The surface covered by the binder combined strands bearing aromatic and small hydrophobic side chains, two helical stretches, one of them rich in acidic residues, and the loops nearby. It belonged to a peptidase A2 domain-containing protein from Methanosarcinales, and the binder was a nanobody (VHH).

Target sequence: MGRLYRAIEVASGDRHAYTVGFIDTGADKSVMSRRLADSMGMELKGRIEMVSASGHLIVGQQAEVGVRTLADDMTADIEIGVTDELFDDEIDENGVEVIIGLDFLEEVNMKIEFR

Starting nanobody: EVQLVESGGGVVQPGGSLRLSCAASGFDIRYYPLYWYRQAAGIERELIARINPIGFTNYVDSVKGRFTISRDNSENTMYLQMNSLRAEDTGLYYCAAASFQDGSDEGTKYWGQGTLVTVSS

The two are predicted to dock like this:
């Protein structure tokens, strides 16, 4: 059983970035790291409360983004949560800056096969 | 076919420098995280440096400030600049790339064959 990662493109207006997305079918809402959002100059708005897998409240903001998976070319526009939590930058991580949740997966009708 | 080929290893005295290269083919390094690992005799392979597509870098403490990971997207090549080398830096150095570039879901990596760095007086 392996973890699900994708090379993805994130787009906001004329700004684009490539990063690693982690597919989390246990997450209802996709989120991105605050440092990626800052590096892209994204306009953040609102206040959102999310609950981590451990049950802790996480407070962040939201932004409109386009997300595209590079290998399978699945694309959707979503309102993504932006937080500086959930994104450990430990060297042994895959450099994940986006957690892709069910809002994206259901929008693109993506079927995930474990191999 | 994904291939990674390391070069630049050699013998150097303590305090010296080397630059390792990792030439990639079969994929575009621009879009994926890339890694350097090293392996000393009798020890598990150790991740020492990572560079993300957007340019964020990370290092283990033992090399921080001495080693610099970089890439040249036009040459499809990653580098590791190693300065102030120490005897404990001796080992085989591997570059690696994530295996998910084609929709693969593993946590596994494609690996090069390694290039030997020996730091001795």
């Amino acid at each position: 059983m392996g973890r699900l990662y994708r090379a993805i493109e994130v787009a906001s207006g004329d700004r684009h970035a490539y990063t690693v997305g982690f597919i989390d079918t246990g997450a209802d809402k996709s989120v991105m790291s605050r440092r990626l959002a800052d590096s892209m100059g994204m306009e953040l708005k609102g206040r959102i409360e999310m609950v981590s897998a451990s049950g802790h409240l996480i407070v962040g903001q939201q932004a409109e983004v386009g997300v595209r998976t590079l290998a399978d070319d699945m694309t959707a526009d979503i309102e993504i949560g932006v937080t500086d939590e959930l994104f450990d930058d430990e060297i042994d991580e895959n450099g994940v800056e986006v957690i892709i949740g069910l809002d994206f997966l259901e929008e693109v009708n993506m079927k995930i096969e474990f191999r | 076919e994904v291939q990674l080929v390391e070069s630049g290893g050699g013998v150097v005295q303590p305090g010296g420098s080397l630059r390792l290269s990792c030439a990639a083919s079969g994929f575009d390094i621009r879009y994926y995280p890339l890694y350097w690992y090293r392996q000393a005799a009798g020890i598990e392979r150790e991740l020492i440096a990572r560079i993300n597509p957007i340019g964020f870098t990370n290092y283990v403490d033992s090399v921080k400030g001495r080693f610099t990971i970089s890439r040249d997207n036009s040459e499809n090549t990653m580098y590791l600049q190693m300065n102030s080398l120490r005897a404990e830096d001796t080992g085989l150095y591997y570059c690696a790339a994530a295996s998910f570039q084609d929709g693969s879901d593993e946590g596994t990596k494609y690996w090069g064959q390694g290039t030997l760095v020996t730091v001795s007086s």

All the structures and binding effects described here came from computation, and none was measured. Residues were numbered sequentially along each chain, without an antibody numbering scheme.

At the start, the nanobody's three binding loops, CDR1 to CDR3, all reached the target's strands, around L4 to A7 and Y18 to V20. CDR2 also met the target helix carrying R35 and L36 and, with help from CDR1 and the framework, the acidic stretch from D89 to E97. Each design added one mutation to the baseline, meaning the best design so far, and was compared with it.

## Design 1: Y59F

Binding-wise, the Y59F variant was predicted to be essentially unchanged. This CDR2 residue only grazed target I91, as tyrosine or as phenylalanine, which suggested that its hydroxyl contributed little. New contacts from binder I54 to target E97 and from binder E106 to target R3 brought no clear benefit, and the starting nanobody remained the baseline.

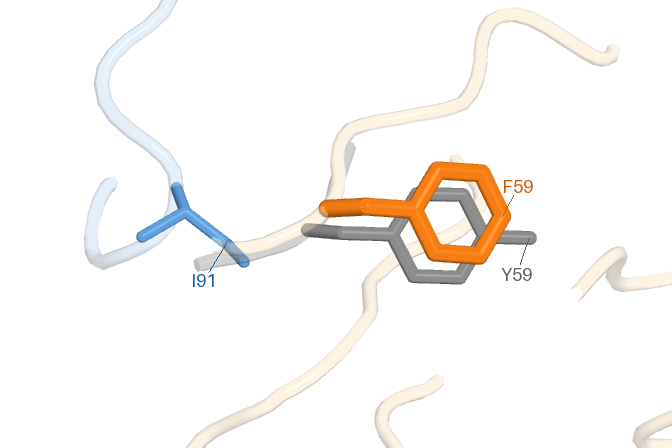
Y59F beside target I91, with the old side chain in gray, the new one in orange and the target in blue. These views use one predicted model apiece and draw its polar contacts as dashes; only those that persist from model to model count as bonds in the text.

## Design 2: E106S

It seemed that E106S left predicted affinity about where it was. The CDR3 glutamate had brushed target R3 and Y5, and the shorter serine settled against Y5. The negative charge was apparently dispensable, but removing it offered no advantage, so the mutation was not kept.

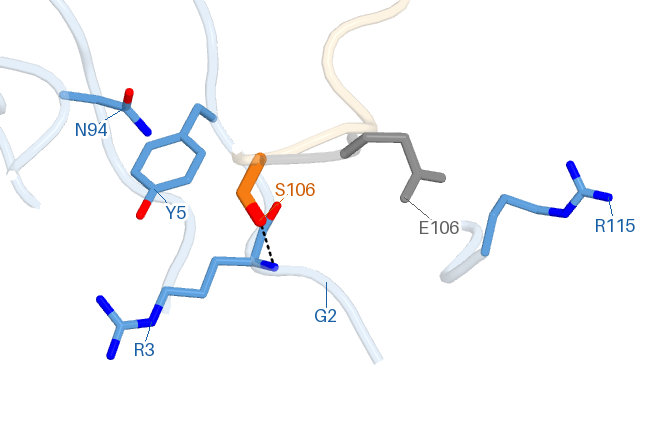
E106S with target G2, R3, Y5, N94 and R115.

## Design 3: I54A

For I54A, the computed consequence was a large improvement in binding. Isoleucine in CDR2 had rested against L36 on the target helix. Alanine gave up that contact and formed a backbone-to-backbone hydrogen bond with Y18 on a target strand. Meanwhile, binder F56 picked up target L36, and binder N52 came against target G95 and hydrogen-bonded to its backbone.

A plausible reading was that the bulky isoleucine had held the loop away from the target, and that trimming it let several neighbors seat more closely. I54A entered the baseline.

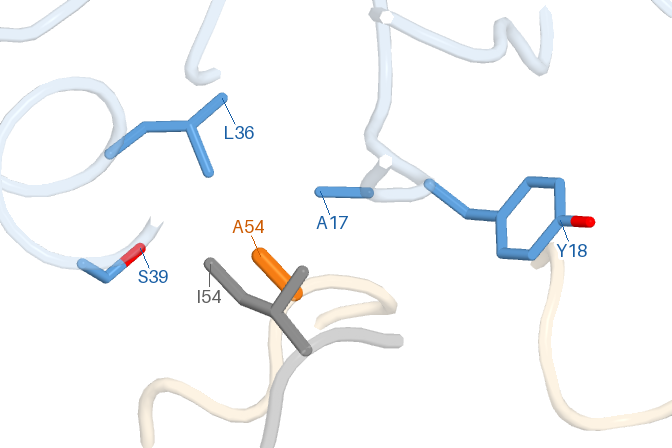
I54A among target A17, Y18, L36 and S39.

## Design 4: P33T

The P33T mutant was expected to bind less avidly than the baseline. Proline in CDR1 had fitted against target V20 and N94. Threonine made a hydrogen bond to the N94 backbone but lost the nonpolar contact with V20. Elsewhere, binder L47 left target D92, and binder R50 lost its bond to the target E90 backbone while gaining contact with G95. The new hydrogen bond apparently could not replace the fit or rigidity of the proline, which stayed.

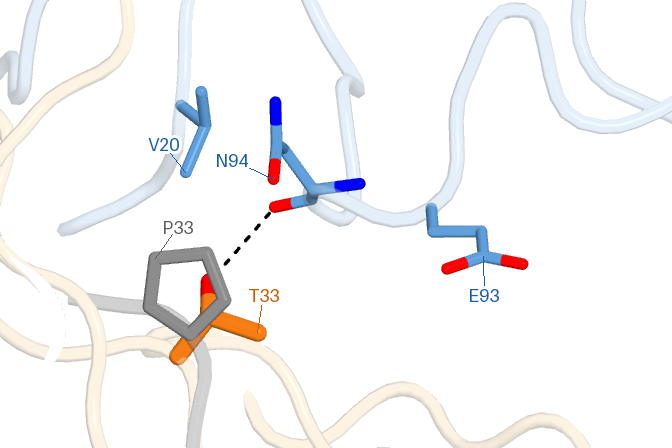
P33T near target V20, E93 and N94.

## Design 5: D105V

Per the model, binding after D105V moved neither up nor down to any real extent. Aspartate in CDR3 had touched target G2, whereas valine lay against target Y5. Trading a charged side chain for a hydrophobic one seemed only to exchange one peripheral contact for another, and the baseline stood.

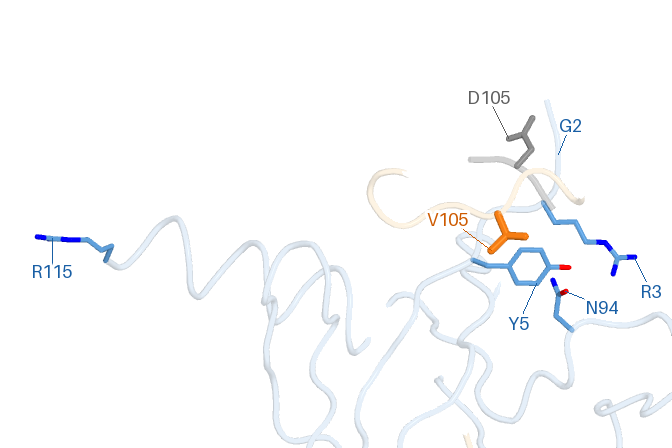
D105V with target G2, R3, Y5, N94 and R115.

## Design 6: S104R

In predicted binding, the S104R variant was about unchanged. The CDR3 serine had scarcely reached target R115. Arginine was long enough to lie against it, but this also brought two positive charges together. The added contact and the repulsion may have offset each other, or both may have been minor. Serine was retained.

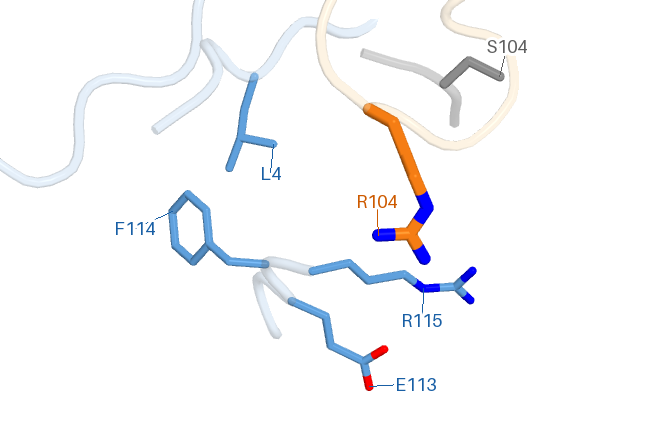
S104R alongside target L4, E113, F114 and R115.

## Design 7: F56Y

F56Y appeared to leave computed affinity far lower. Phenylalanine in CDR2 had nestled among target R35, L36 and E97, while the tyrosine variant could not be placed reliably on the target. Since tyrosine differs only by a hydroxyl, the site probably lacked either room or a hydrogen-bonding partner for that group. The mutation was dropped.

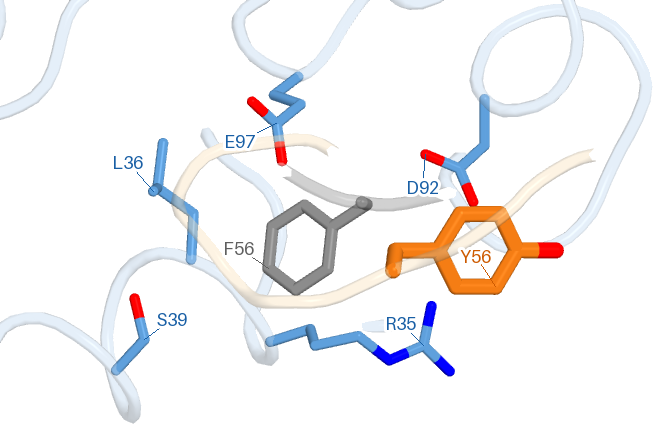
F56Y with target R35, L36, S39, D92 and E97.

## Design 8: Y31W

The modelled consequence of Y31W was much worse binding. Tyrosine in CDR1 had spanned target Y18 and L70, but tryptophan kept only L70. The change also reached the acidic stretch, where binder Y35 switched its hydrogen bond from target N94 to the E93 backbone, binder R50 switched from the backbone of target E90 to that of D92, and binder L47 lost touch with D92. The larger ring may have shifted the whole nanobody, and tyrosine was kept.

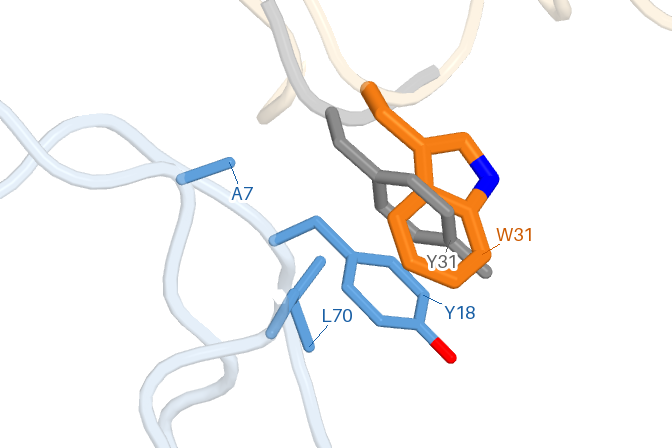
Y31W beside target A7, Y18 and L70.

## Design 9: P53I

The P53I mutant was predicted to bind far less avidly than the baseline. Proline in CDR2 had lain along the target strand at Y18, T19 and V20. With isoleucine, no dependable bound arrangement emerged. Isoleucine branches right next to the backbone, and bulk at that point may have crowded the strand or distorted the loop. The baseline was left alone.

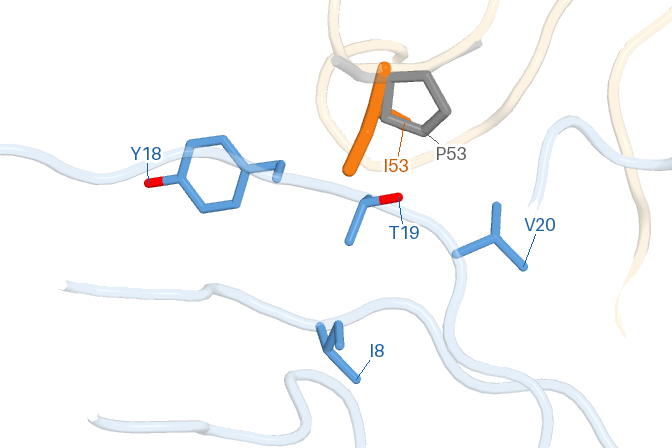
P53I laid onto the earlier design's pose, with target I8, Y18, T19 and V20.

## Design 10: F56I

According to the model, binding after F56I moved sharply downward. The phenylalanine's contacts with target R35, L36 and E97 gave way to an uncertain placement of the nanobody. Isoleucine is hydrophobic too, but it lacks the reach and flat face of a ring. Taken with F56Y, this suggested that the site favored both an aromatic shape and a nonpolar tip, and phenylalanine stayed.

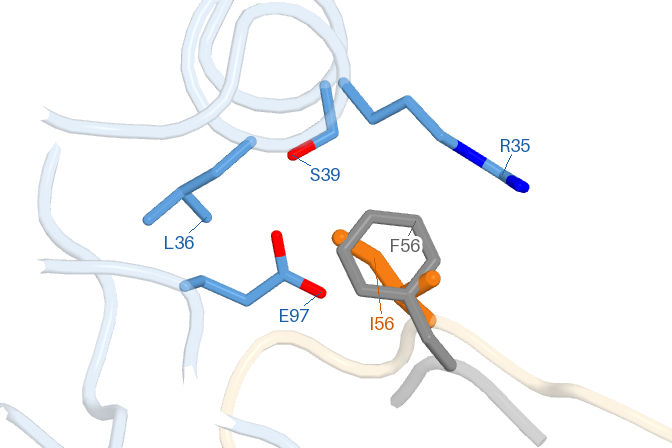
F56I among target R35, L36, S39 and E97.

## Design 11: F100S

Binding-wise, the F100S variant was computed to be severely impaired. The CDR3 phenylalanine had covered target Y5, R6 and V20, while serine held no lasting contact with the target. A small polar side chain presumably left this largely nonpolar patch uncovered. The mutation was discarded.

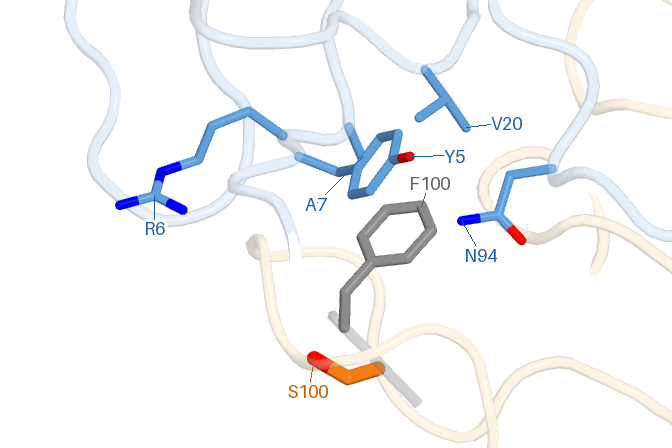
F100S with target Y5, R6, A7, V20 and N94.

## Design 12: R50F

It seemed that R50F left predicted affinity lower. Arginine in CDR2 had formed a salt bridge with target D89 and hydrogen bonds to the backbone of E90 and E93, although it sat near the positive charge of target R35. Phenylalanine replaced these with a contact to target I91, and binder Y35 lost its hydrogen bond to target N94. The polar network was probably worth more than relief from the repulsion, so arginine remained.

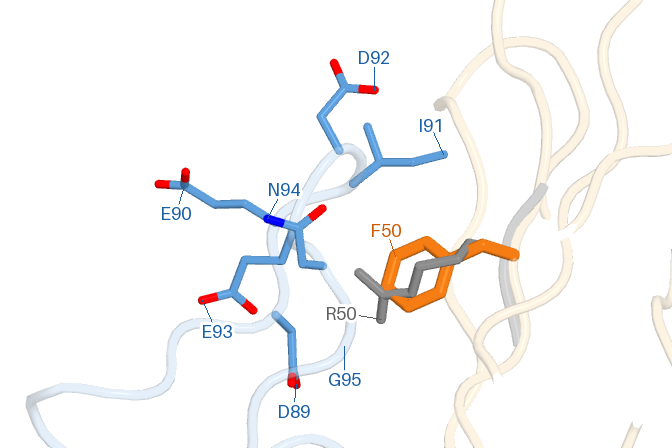
R50F beside the target stretch from D89 to G95.

## Design 13: P33D

For P33D, the predicted consequence was a steep loss of binding. Proline had contacted target V20 and N94, but the aspartate variant found no convincing position on the target. Burying a negative charge beside a valine, close to an acidic stretch, was likely to be costly. Both polar replacements had now fared worse than proline, the charged one more so, and proline was kept.

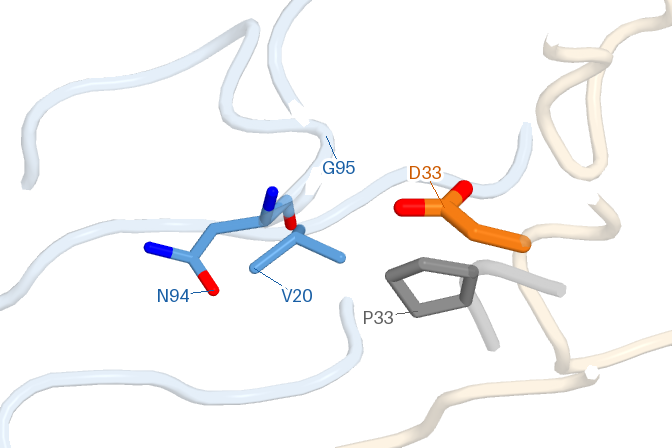
P33D near target V20, N94 and G95.

## Design 14: N58K

The N58K mutant was expected to bind more avidly than the baseline. Asparagine in CDR2 had hydrogen-bonded to the backbone of target D89 and touched I91. Lysine preserved that bond and leaned against D89 itself. Nearby, binder Y35 gained a hydrogen bond to the target E93 backbone, binder R50 moved a backbone bond from target E90 to D92, and binder L47 lost its contacts with target I91 and D92.

An extra positive charge plausibly suited this acidic surface, though the rearranged neighbors may also have contributed. N58K joined I54A in the baseline.

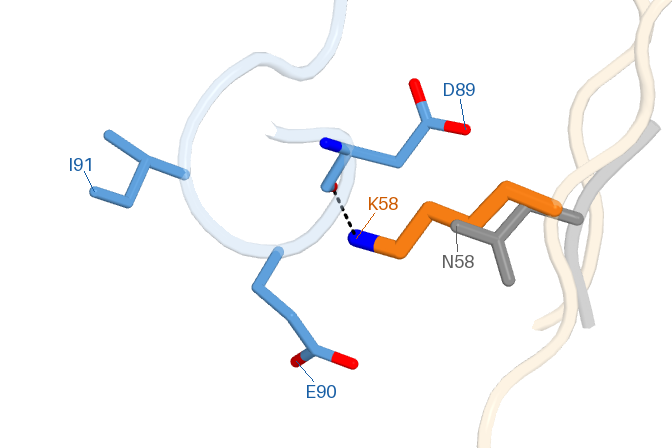
N58K with target D89, E90 and I91.

## Design 15: A98L

Per the model, binding after A98L moved upward. Alanine near the start of CDR3 had only just reached target N94, whereas leucine made solid contact with it, and no other contacts were gained or lost. The longer side chain probably filled a gap without disturbing its neighbors. A98L was carried forward with I54A and N58K.

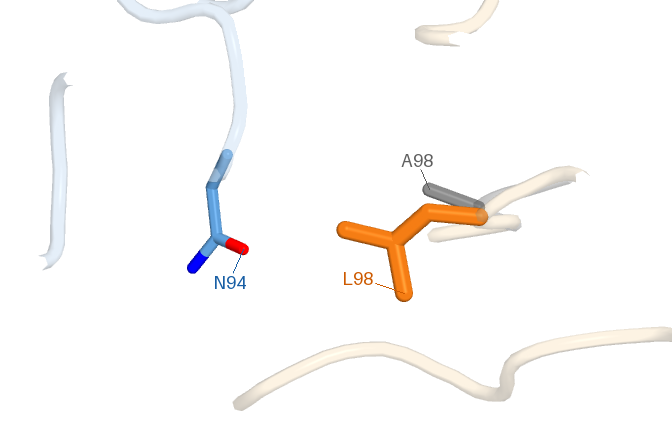
A98L beside target N94.

## Design 16: D105R

In modelled binding, the D105R variant was much the same as the baseline. Aspartate had by now only skimmed target R3, L4 and Y5. Arginine lay against target M1 and L4, hydrogen-bonded to the G2 backbone and paired its own backbone with that of Y5, while binder R50 gained contact with target D92. The richer contacts did not explain the flat outcome, although a chain end may be too mobile to repay them. The mutation was not kept.

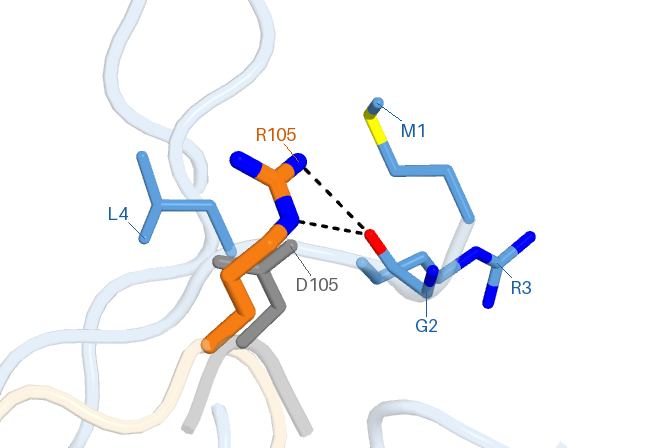
D105R alongside target M1, G2, R3 and L4.

## Design 17: P53L

P53L appeared to leave computed affinity about where it was. Leucine kept the proline's contacts with target Y18 and T19 but lost V20. Binder N52 lost its hydrogen bond to the target G95 backbone, while binder R50 moved away from target R35 and onto D92, so gains and losses may have balanced.

The contrast with P53I suggested that proline itself was not essential. Leucine branches one carbon farther from the backbone than isoleucine, which may have let it fit. The baseline kept proline.

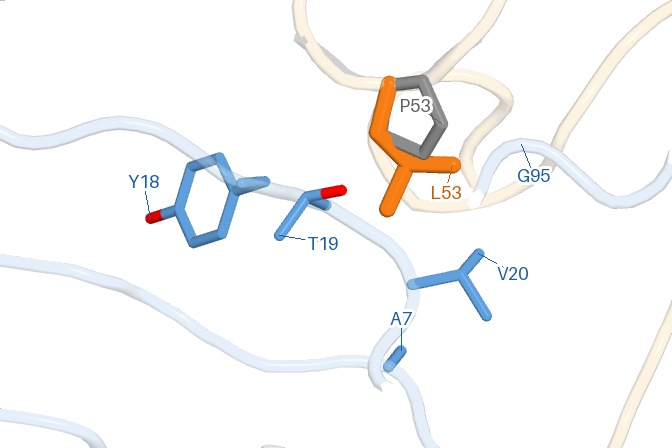
P53L with target A7, Y18, T19, V20 and G95.

## What the predictions favored

The best design overall was I54A/N58K/A98L. It was predicted to bind far better than the starting nanobody, and its interface was modelled with confidence.

Final nanobody: EVQLVESGGGVVQPGGSLRLSCAASGFDIRYYPLYWYRQAAGIERELIARINPAGFTKYVDSVKGRFTISRDNSENTMYLQMNSLRAEDTGLYYCAALSFQDGSDEGTKYWGQGTLVTVSS

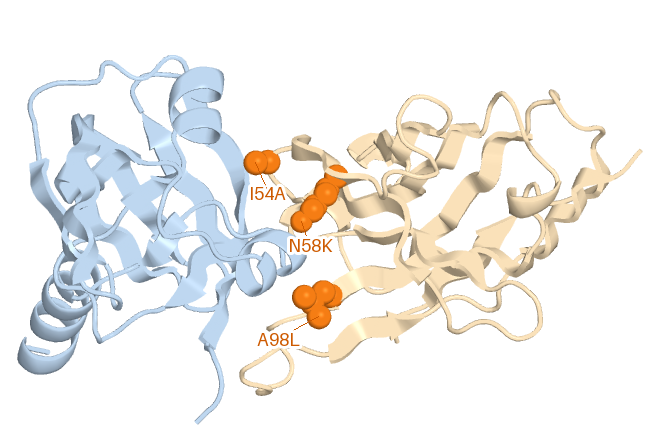
The whole final complex, with the target in pale blue, the binder in pale orange and the side chains of I54A/N58K/A98L as orange spheres.

Over the target's strands and the helix around L36, the predictions favored closely fitted side chains. The binder did best with tyrosine at 31 against target Y18 and L70, phenylalanine at 56 against R35, L36 and E97, and phenylalanine at 100 against Y5 and V20. Proline suited binder position 33, proline or leucine suited 53, and a small alanine at 54 went with backbone pairing to target Y18.

Along the acidic stretch, the predictions favored positive charge at binder positions 50 and 58, where arginine and lysine both formed salt bridges with target D92 in the final complex. They also favored leucine at binder position 98, long enough to reach target N94. The mutations tried at binder positions 59, 104, 105 and 106 made little difference, even when they added contacts.

The choices to avoid in the binder, by these predictions, were tryptophan at 31, polar or acidic replacements at 33, isoleucine at 53 or 54, an added hydroxyl or a lost ring at 56, a small polar residue at 100, and a hydrophobic ring in place of the arginine at 50.